Side-chain replacements in a nanobody against methylglyoxal reductase

The target is methylglyoxal reductase (2,5-diketo-D-gluconic acid reductase B): MTIPAFGVGTFRLTGQVVIDSVRNALDVGYRAIDTAQIYNNEAEVGQAIAESGIDRDALFITTKIWVDNYAKDKLIPSLQESLKKLRTDYVDLTLIHWPAPGNGVGVDEFMTALAEAKAQGLSRQIGISNFPIAETQAAMAAVGKDQIATNQIELSPYLQSPKLVSFLKQQNIAITSYMTLAYGKILKDKVINAIAQRHQATPAQVALAWALQSGFSVIPSSTKRENLASNLLAQQLTLTQADMAEIAGLDRGGREVSPDGLAARWDD

The starting nanobody, numbered sequentially along its chain: EVQLVESGGGLVQAGGSLRLSCVASGITIENDITAWYRQPPGNERDWVATIWYNYTMYADSVKGRFTVSRDNAKNTLYLQMNSLEPEDTATYYCWDNNEKIWGQGTLVTVSS

Folding the sequences together gives this model.
């Protein structure tokens, strides 16, 4: 029941591009795949999985409920549609994608509907994404903290969110990092590159290793097979205590994703 | 280079309508989170509407009166503003979340 430490993300990838990306990721050894209803790519992800010939029970598939499907009578049917697109009877993890505070559906309602989807066997685990502390507490109150497998949040060397991360660790809620490379900005950072040079590694590997050593799962994406393979090798990189301290100094509140209408107020 | 250019602002009487456009160049906005914001005179910039893929969201103050849309062939974001009120007077900006860029703004003045 553990969240895999390393998966492939599919945000912004559609059509043949995402088919090729998922195929390449599986070929080089990824076994966890992250998608969402809003990405308009679940069918293509399902196609790539089916064509791989890998047993379903060897894969960890995550999808996310989009905000217009949060109502009690919409959530489970929407997940059933996701399962058809993904060509499977279940996913390993289903997340509430955003708090969406103006949406008109409260946390109690959508978390309870999500827990019912788990009880029906449509999803083996459930969790949240983009939930600050107060919204996480509301989700915990609705279904119990032991039911929340992870909070998937933006985390990078430029956005380390110490208040939220500390809270989640205290509650024993797993943390999944998205946008770990900050849209590639990390690749140009002087401190990250200096660490990479000392380890004969890439800047991407350093940032991913930092996230892994911080206790986060990661879901990097790439359209290039060589980058998918190179990113996976970050698991073999061990940063020193001094390296981690240098990276801690890069935190600057550099949030890349916080769309109004979807995001709640951040603690950090 | 990468830029967003708003147009369509102007002076309009209360109850009237305007359609704002935001043309993107140097990027394709089809799958991006894109939005309209407005800055009333002497005030902070306020969110108006967001479009992401086919999903749209609106601030409470504009629901039912404003419509955000996107024409992918023209790489253009639109804001149709109906039933305008003097409180809608502001400089309107488009925003692309992926590139973290703003347009230059277009002024809308609603007279009573």
């Amino acid at each position: 029941m553990t969240i895999p430490a390393f998966g492939v993300g599919t945000f912004r990838l559609t059509g043949q591009v995402v088919i090729d990306s998922v195929r390449n990721a599986l070929d080089v050894g990824y076994r966890a795949i992250d998608t969402a209803q809003i990405y308009n790519n679940e069918a293509e992800v399902g196609q790539a999985i089916a064509e791989s010939g890998i047993d379903r029970d060897a894969l960890f598939i995550t999808t996310k409920i989009w905000v217009d499907n949060y109502a009690k009578d919409k959530l489970i049917p929407s997940l059933q549609e996701s399962l058809k697109k993904l060509r499977t009877d279940y996913v390993d993890l289903t997340l509430i994608h955003w708090p969406a505070p103006g949406n008109g559906v409260g946390v109690d309602e959508f978390m309870t509907a999500l827990a019912e989807a788990k009880a029906q066997g449509l999803s083996r685990q459930i969790g949240i994404s983009n939930f600050p502390i107060a919204e996480t507490q509301a989700a915990m109150a609705a279904v119990g903290k032991d039911q929340i497998a992870t909070n998937q949040i933006e985390l990078s060397p430029y956005l380390q969110s110490p208040k939220l991360v500390s809270f989640l660790k205290q509650q024993n809620i797993a943390i999944t990092s998205y946008m770990t490379l900050a849209y590639g900005k990390i690749l140009k950072d002087k401190v990250i590159n200096a660490i990479a040079q000392r380890h004969q590694a890439t800047p991407a590997q350093v940032a991913l290793a930092w996230a892994l050593q911080s206790g986060f799962s990661v879901i990097p994406s790439s359209t290039k097979r060589e980058n998918l393979a190179s990113n996976l090798l970050a698991q073999q990189l061990t940063l020193t205590q001094a390296d981690m301290a240098e990276i801690a100094g890069l935190d600057r509140g550099g949030r890349e994703v916080s769309p109004d209408g979807l995001a709640a107020r951040w603690d950090d | 280079e990468v830029q967003l250019v708003e147009s369509g602002g102007g002076l309009v009487q209360a109850g009237g309508s305007l359609r704002l456009s935001c043309v993107a160049s140097g990027i394709t906005i089809e799958n991006d989170i894109t939005a309209w914001y407005r800055q009333p005179p002497g005030n902070e910039r306020d969110w108006v509407a967001t479009i992401w893929y086919n999903y749209t969201m609106y601030a409470d103050s504009v629901k039912g009166r404003f419509t955000v849309s996107r024409d992918n062939a023209k790489n253009t974001l639109y804001l149709q503003m109906n039933s305008l009120e003097p409180e809608d007077t502001a400089t309107y900006y488009c925003w692309d979340n992926n590139e973290k860029i703003w347009g230059q703004g277009t002024l809308v003045t609603v007279s009573s």

All structures and effects on binding described here are computed, and none has been tested by experiment.

Trial 1. Y53R, in the binder's CDR2, is predicted to destabilize the complex severely relative to the starting design, our first template. The tyrosine lies against target I38 and Y39, whereas the arginine variant cannot be placed reliably. A flexible, charged chain is probably a poor substitute for a ring on this largely nonpolar patch.

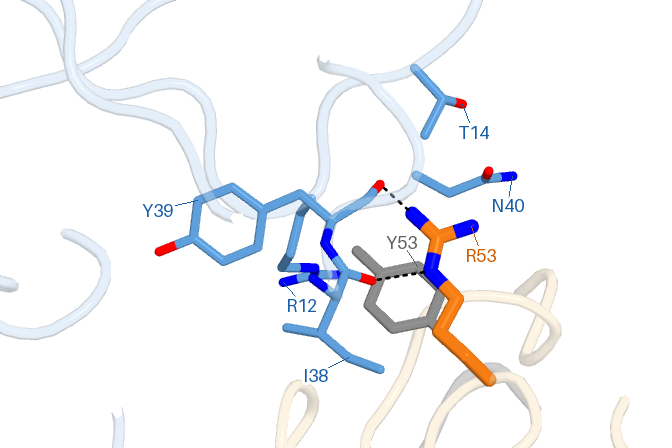
Y53R near target R12, I38 and Y39, with the old side chain in gray, the new one in orange and target residues in blue. Dashes in these pictures mark polar contacts in a single prediction; the text counts only contacts that most of the models share.

Trial 2. N31L+D32Y, in CDR1, leaves predicted binding about the same, so the template stays. N31 only grazes target R12 and T14, while L31 packs against R12 and hydrogen-bonds to it through the backbone. However, Y32 gives up the aspartate's salt bridge to R12. Elsewhere, binder I33 and Y55 gain packing on target V257 and I38, respectively, and binder K100 loses touch with target E256. The gains and losses may cancel.

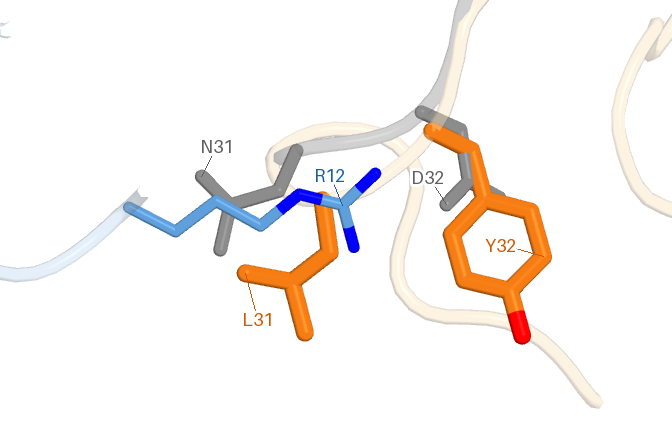
N31L+D32Y beside target R12, with the old binder superimposed on the new pose.

Trial 3. With Y55Q in CDR2, the nanobody is about as likely to bind as the template, by the model. The tyrosine rests on target W66, V67 and D68. Glutamine packs against I38 and W66 and hydrogen-bonds to W66 and D68, so polar bonds seem to make up for the missing ring. The template keeps Y55.

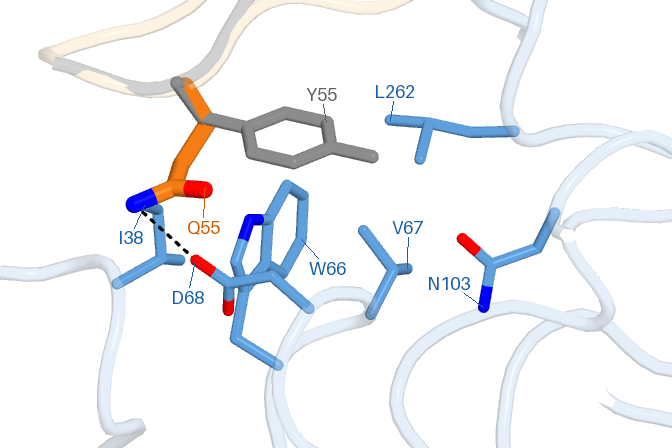
Y55Q among target I38, W66, V67 and D68.

Trial 4. Y53I is expected to hurt binding and is set aside. The ring's packing on target I38 and Y39 gives way to an uncertain binding arrangement. Isoleucine is hydrophobic but short and branched, which suggests that nonpolar character alone is not enough here.

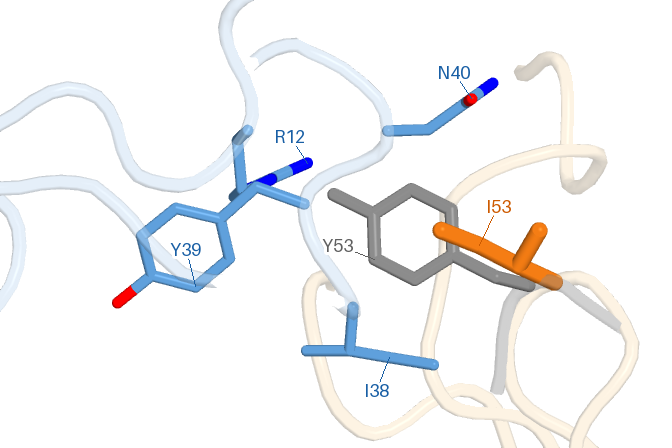
Y53I near target I38, Y39 and N40.

Trial 5. N31L on its own is predicted to stabilize the complex, and this variant becomes the template. Where asparagine hardly reached target R12, leucine packs against it and adds a backbone hydrogen bond. Arginine has a hydrocarbon stem below its charged tip, which can suit a nonpolar neighbor. Comparison with trial 2 implies that D32Y erased this benefit.

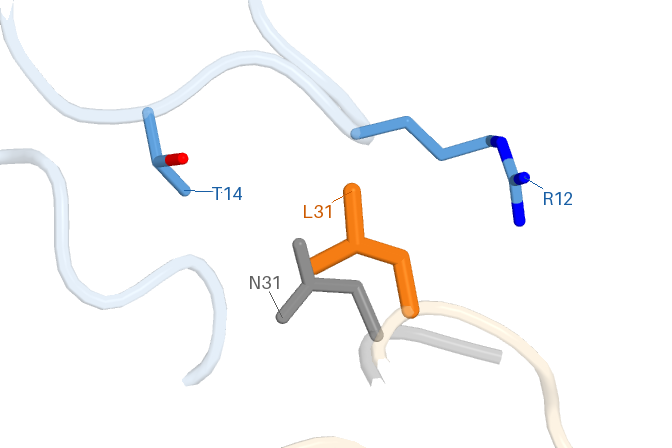
N31L beside target R12 and T14.

Trial 6. The model finds L31Y far less likely to bind than the new template, so leucine remains. L31 has both packing and a backbone hydrogen bond with target R12, but no dependable pose emerges with tyrosine. The larger, stiffer side chain may not fit this spot.

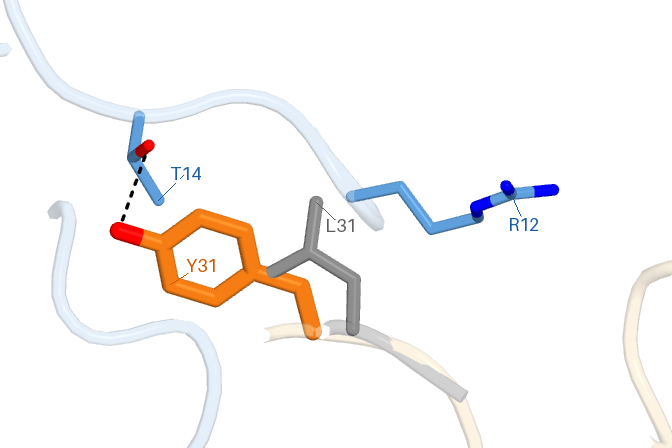
L31Y beside target R12 and T14.

Trial 7. Y53F+Y55F, which removes two CDR2 hydroxyls, is predicted to destabilize the complex and is not kept. In the current template, Y53 packs on target F11, I38 and Y39 and hydrogen-bonds to the R12 backbone. F53 retains only I38 and Y39. F55 preserves the tyrosine's packing on target W66, V67 and D68 and adds L262. The losses point toward position 53, although the two replacements are not tested separately.

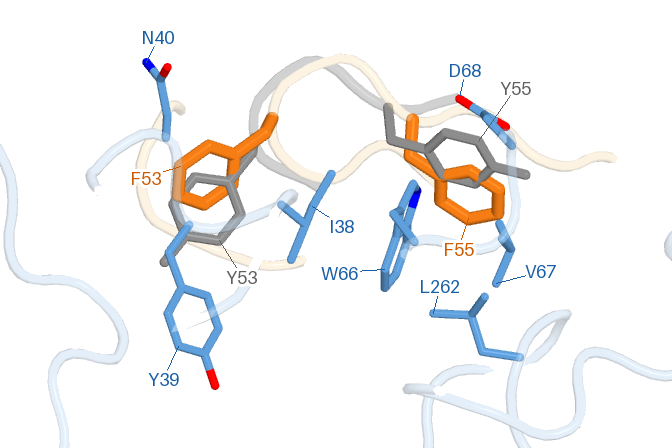
Y53F+Y55F with target I38, Y39, W66, V67, D68 and L262.

Trial 8. D32A in CDR1 is expected to hurt, and the template retains its aspartate. D32 forms a salt bridge with target R12, whereas alanine makes no lasting contact with the target. As with tyrosine in trial 2, the likely cost is that the arginine's charged tip loses a partner.

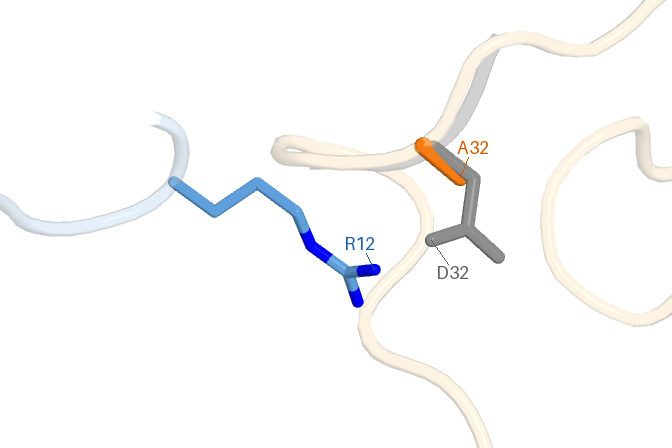
D32A opposite target R12.

Trial 9. For K100N, in CDR3, the prediction is a sharply destabilized complex, so lysine stays. K100 hydrogen-bonds to the backbone of target E256, while the shorter asparagine holds no stable contact. Binder N98 also loses its hydrogen bond to target Y183. Lysine's reach, and perhaps its positive charge near a glutamate, may help secure this loop.

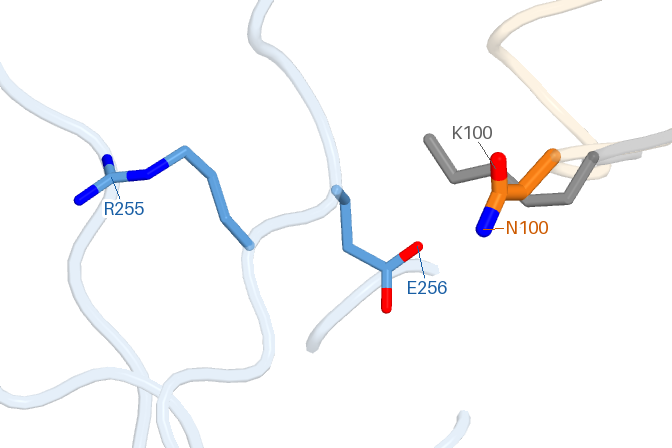
K100N near target R255 and E256.

Trial 10. Y53W makes binding much less likely, by the model, and is dropped. Tyrosine touches target F11, I38 and Y39 and bonds to the R12 backbone, but the tryptophan variant has no trustworthy placement. Taken with the other replacements here, this suggests that the site needs tyrosine's particular size and possibly its hydroxyl.

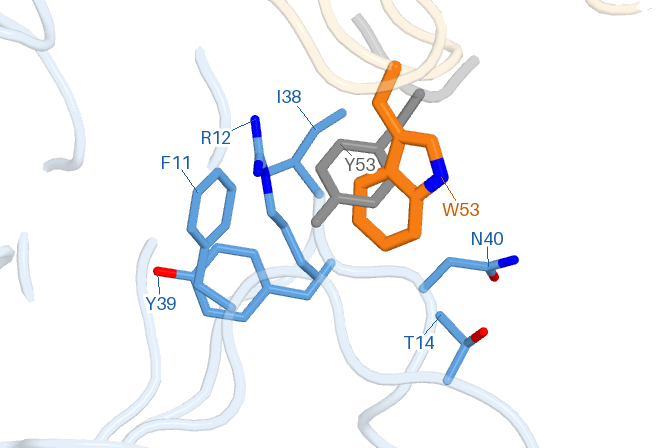
Y53W among target F11, R12, I38 and Y39.

Trial 11. L31R is expected to hurt, leaving the template unchanged. The new arginine hydrogen-bonds to the backbone of target R12 but loses leucine's packing, and it brings one positive charge close to another. Binder T50 gains a hydrogen bond to the backbone of target D260, which apparently does not compensate.

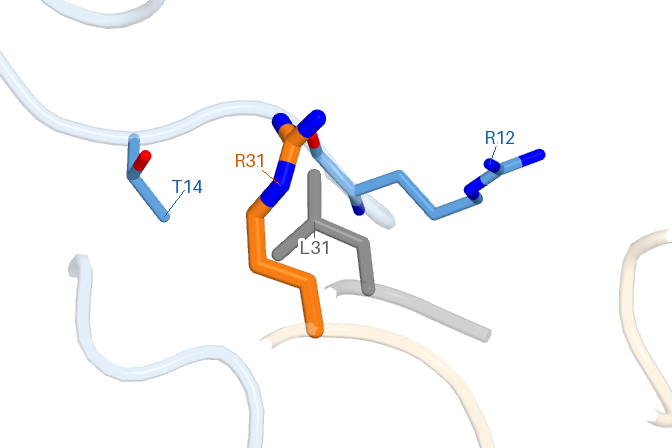
L31R beside target R12 and T14.

Trial 12. With N97Y in CDR3, the complex is predicted to be less stable, so asparagine is retained. N97 hydrogen-bonds to the backbone of target E256. Tyrosine instead packs on S258 and P259 and bonds to the D260 backbone. The contacts alone do not explain the decline, though the original bond may matter more than the added surface.

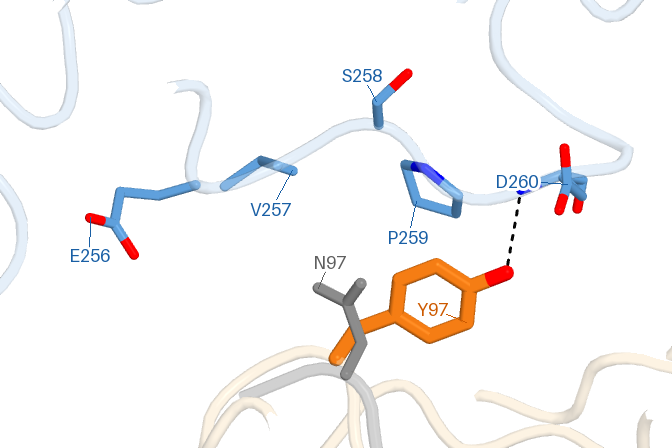
N97Y along the target segment from E256 to D260.

Trial 13. D32N+T50Q, spanning CDR1 and CDR2, is expected neither to help nor to hurt, and is not adopted. The salt bridge from position 32 to target R12 becomes a hydrogen bond. Q50 bonds to the backbone of target D260, which threonine only brushed. Either a gain offsets a loss or both replacements are close to neutral.

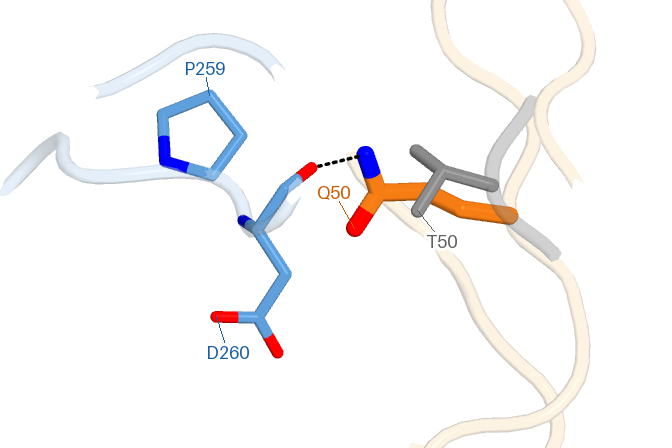
T50Q near target P259 and D260.

Trial 14. W52L+Y55W, in CDR2, is predicted to stabilize the complex and gives a new template. W52 packs on target F11, W66, W98 and L262, while the smaller leucine keeps only W66. At position 55, tryptophan maintains packing on target W66 and V67, adds L262, and trades packing on D68 for a hydrogen bond. Binder K100 also gains a salt bridge to target E256. Shifting the bulky ring from 52 to 55 may improve the fit, but neither replacement can be credited alone.

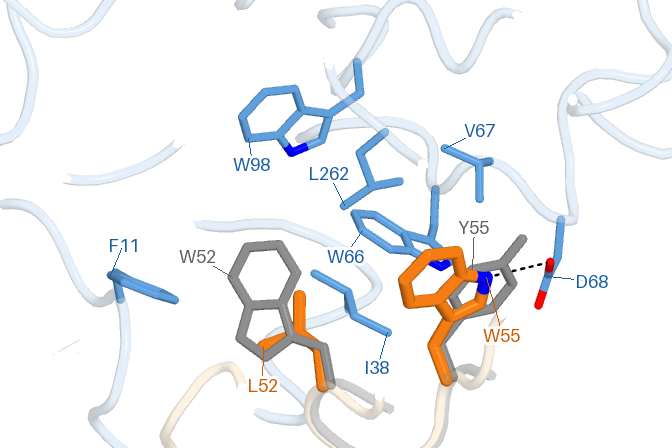
W52L+Y55W among target F11, W66, V67, D68, W98 and L262.

Trial 15. M57G, also in CDR2, is expected to help greatly and is carried forward. Methionine packs on target G261, whereas glycine has no persistent contact. Binder W55 now packs on G261, and binder T50 hydrogen-bonds to the backbone of target D260. The backbone bond from binder L31 to target R12, seen in earlier models, also returns, although binder N98 loses its bond to target Y183. Removing the side chain plausibly lets neighboring residues settle closer to the target.

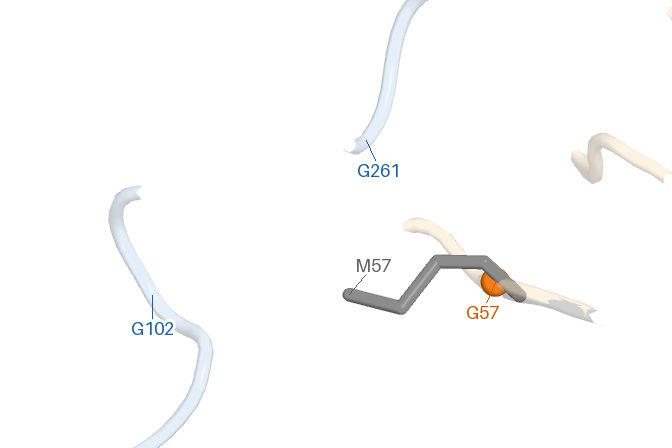
M57G near target G102 and G261.

The best design overall carries N31L+W52L+Y55W+M57G. It has a confidently modeled interface and is predicted to be far more likely to bind than the starting nanobody.

Final sequence: EVQLVESGGGLVQAGGSLRLSCVASGITIELDITAWYRQPPGNERDWVATILYNWTGYADSVKGRFTVSRDNAKNTLYLQMNSLEPEDTATYYCWDNNEKIWGQGTLVTVSS

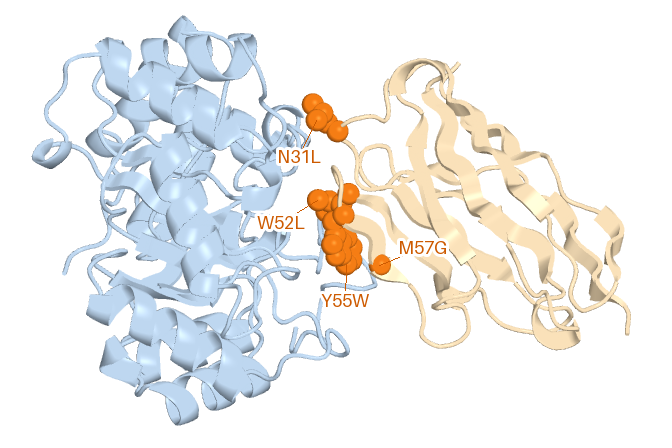
The final complex, with the target in pale blue, the binder in pale orange and the side chains that differ from the start as orange spheres.

Against this target, the predictions favor two CDR1 partners for target R12: a medium-sized nonpolar leucine at binder position 31 and an aspartate at 32. Asparagine at 32 is tolerated, at least alongside T50Q. At binder position 53 they favor tyrosine, which covers target F11, I38 and Y39 while bonding to the R12 backbone. The target surface around W66, V67 and L262 is best matched by tryptophan at 55 combined with leucine at 52 and glycine at 57.

Along the target loop from E256 to G261, the favored design uses a small polar asparagine at 97 and a long, positive lysine at 100 to hold E256. Binder I33 and framework W47 supply packing on this loop, and framework Y37 and CDR2 T50 hydrogen-bond to target D260.

The models argue against tyrosine or arginine at binder position 31, alanine or tyrosine at 32, any of the tested substitutes for Y53, tyrosine at 97, and asparagine at 100. Once L52 and W55 are present, they also favor empty space over methionine at 57, so a residue that touches the target is not always worth keeping.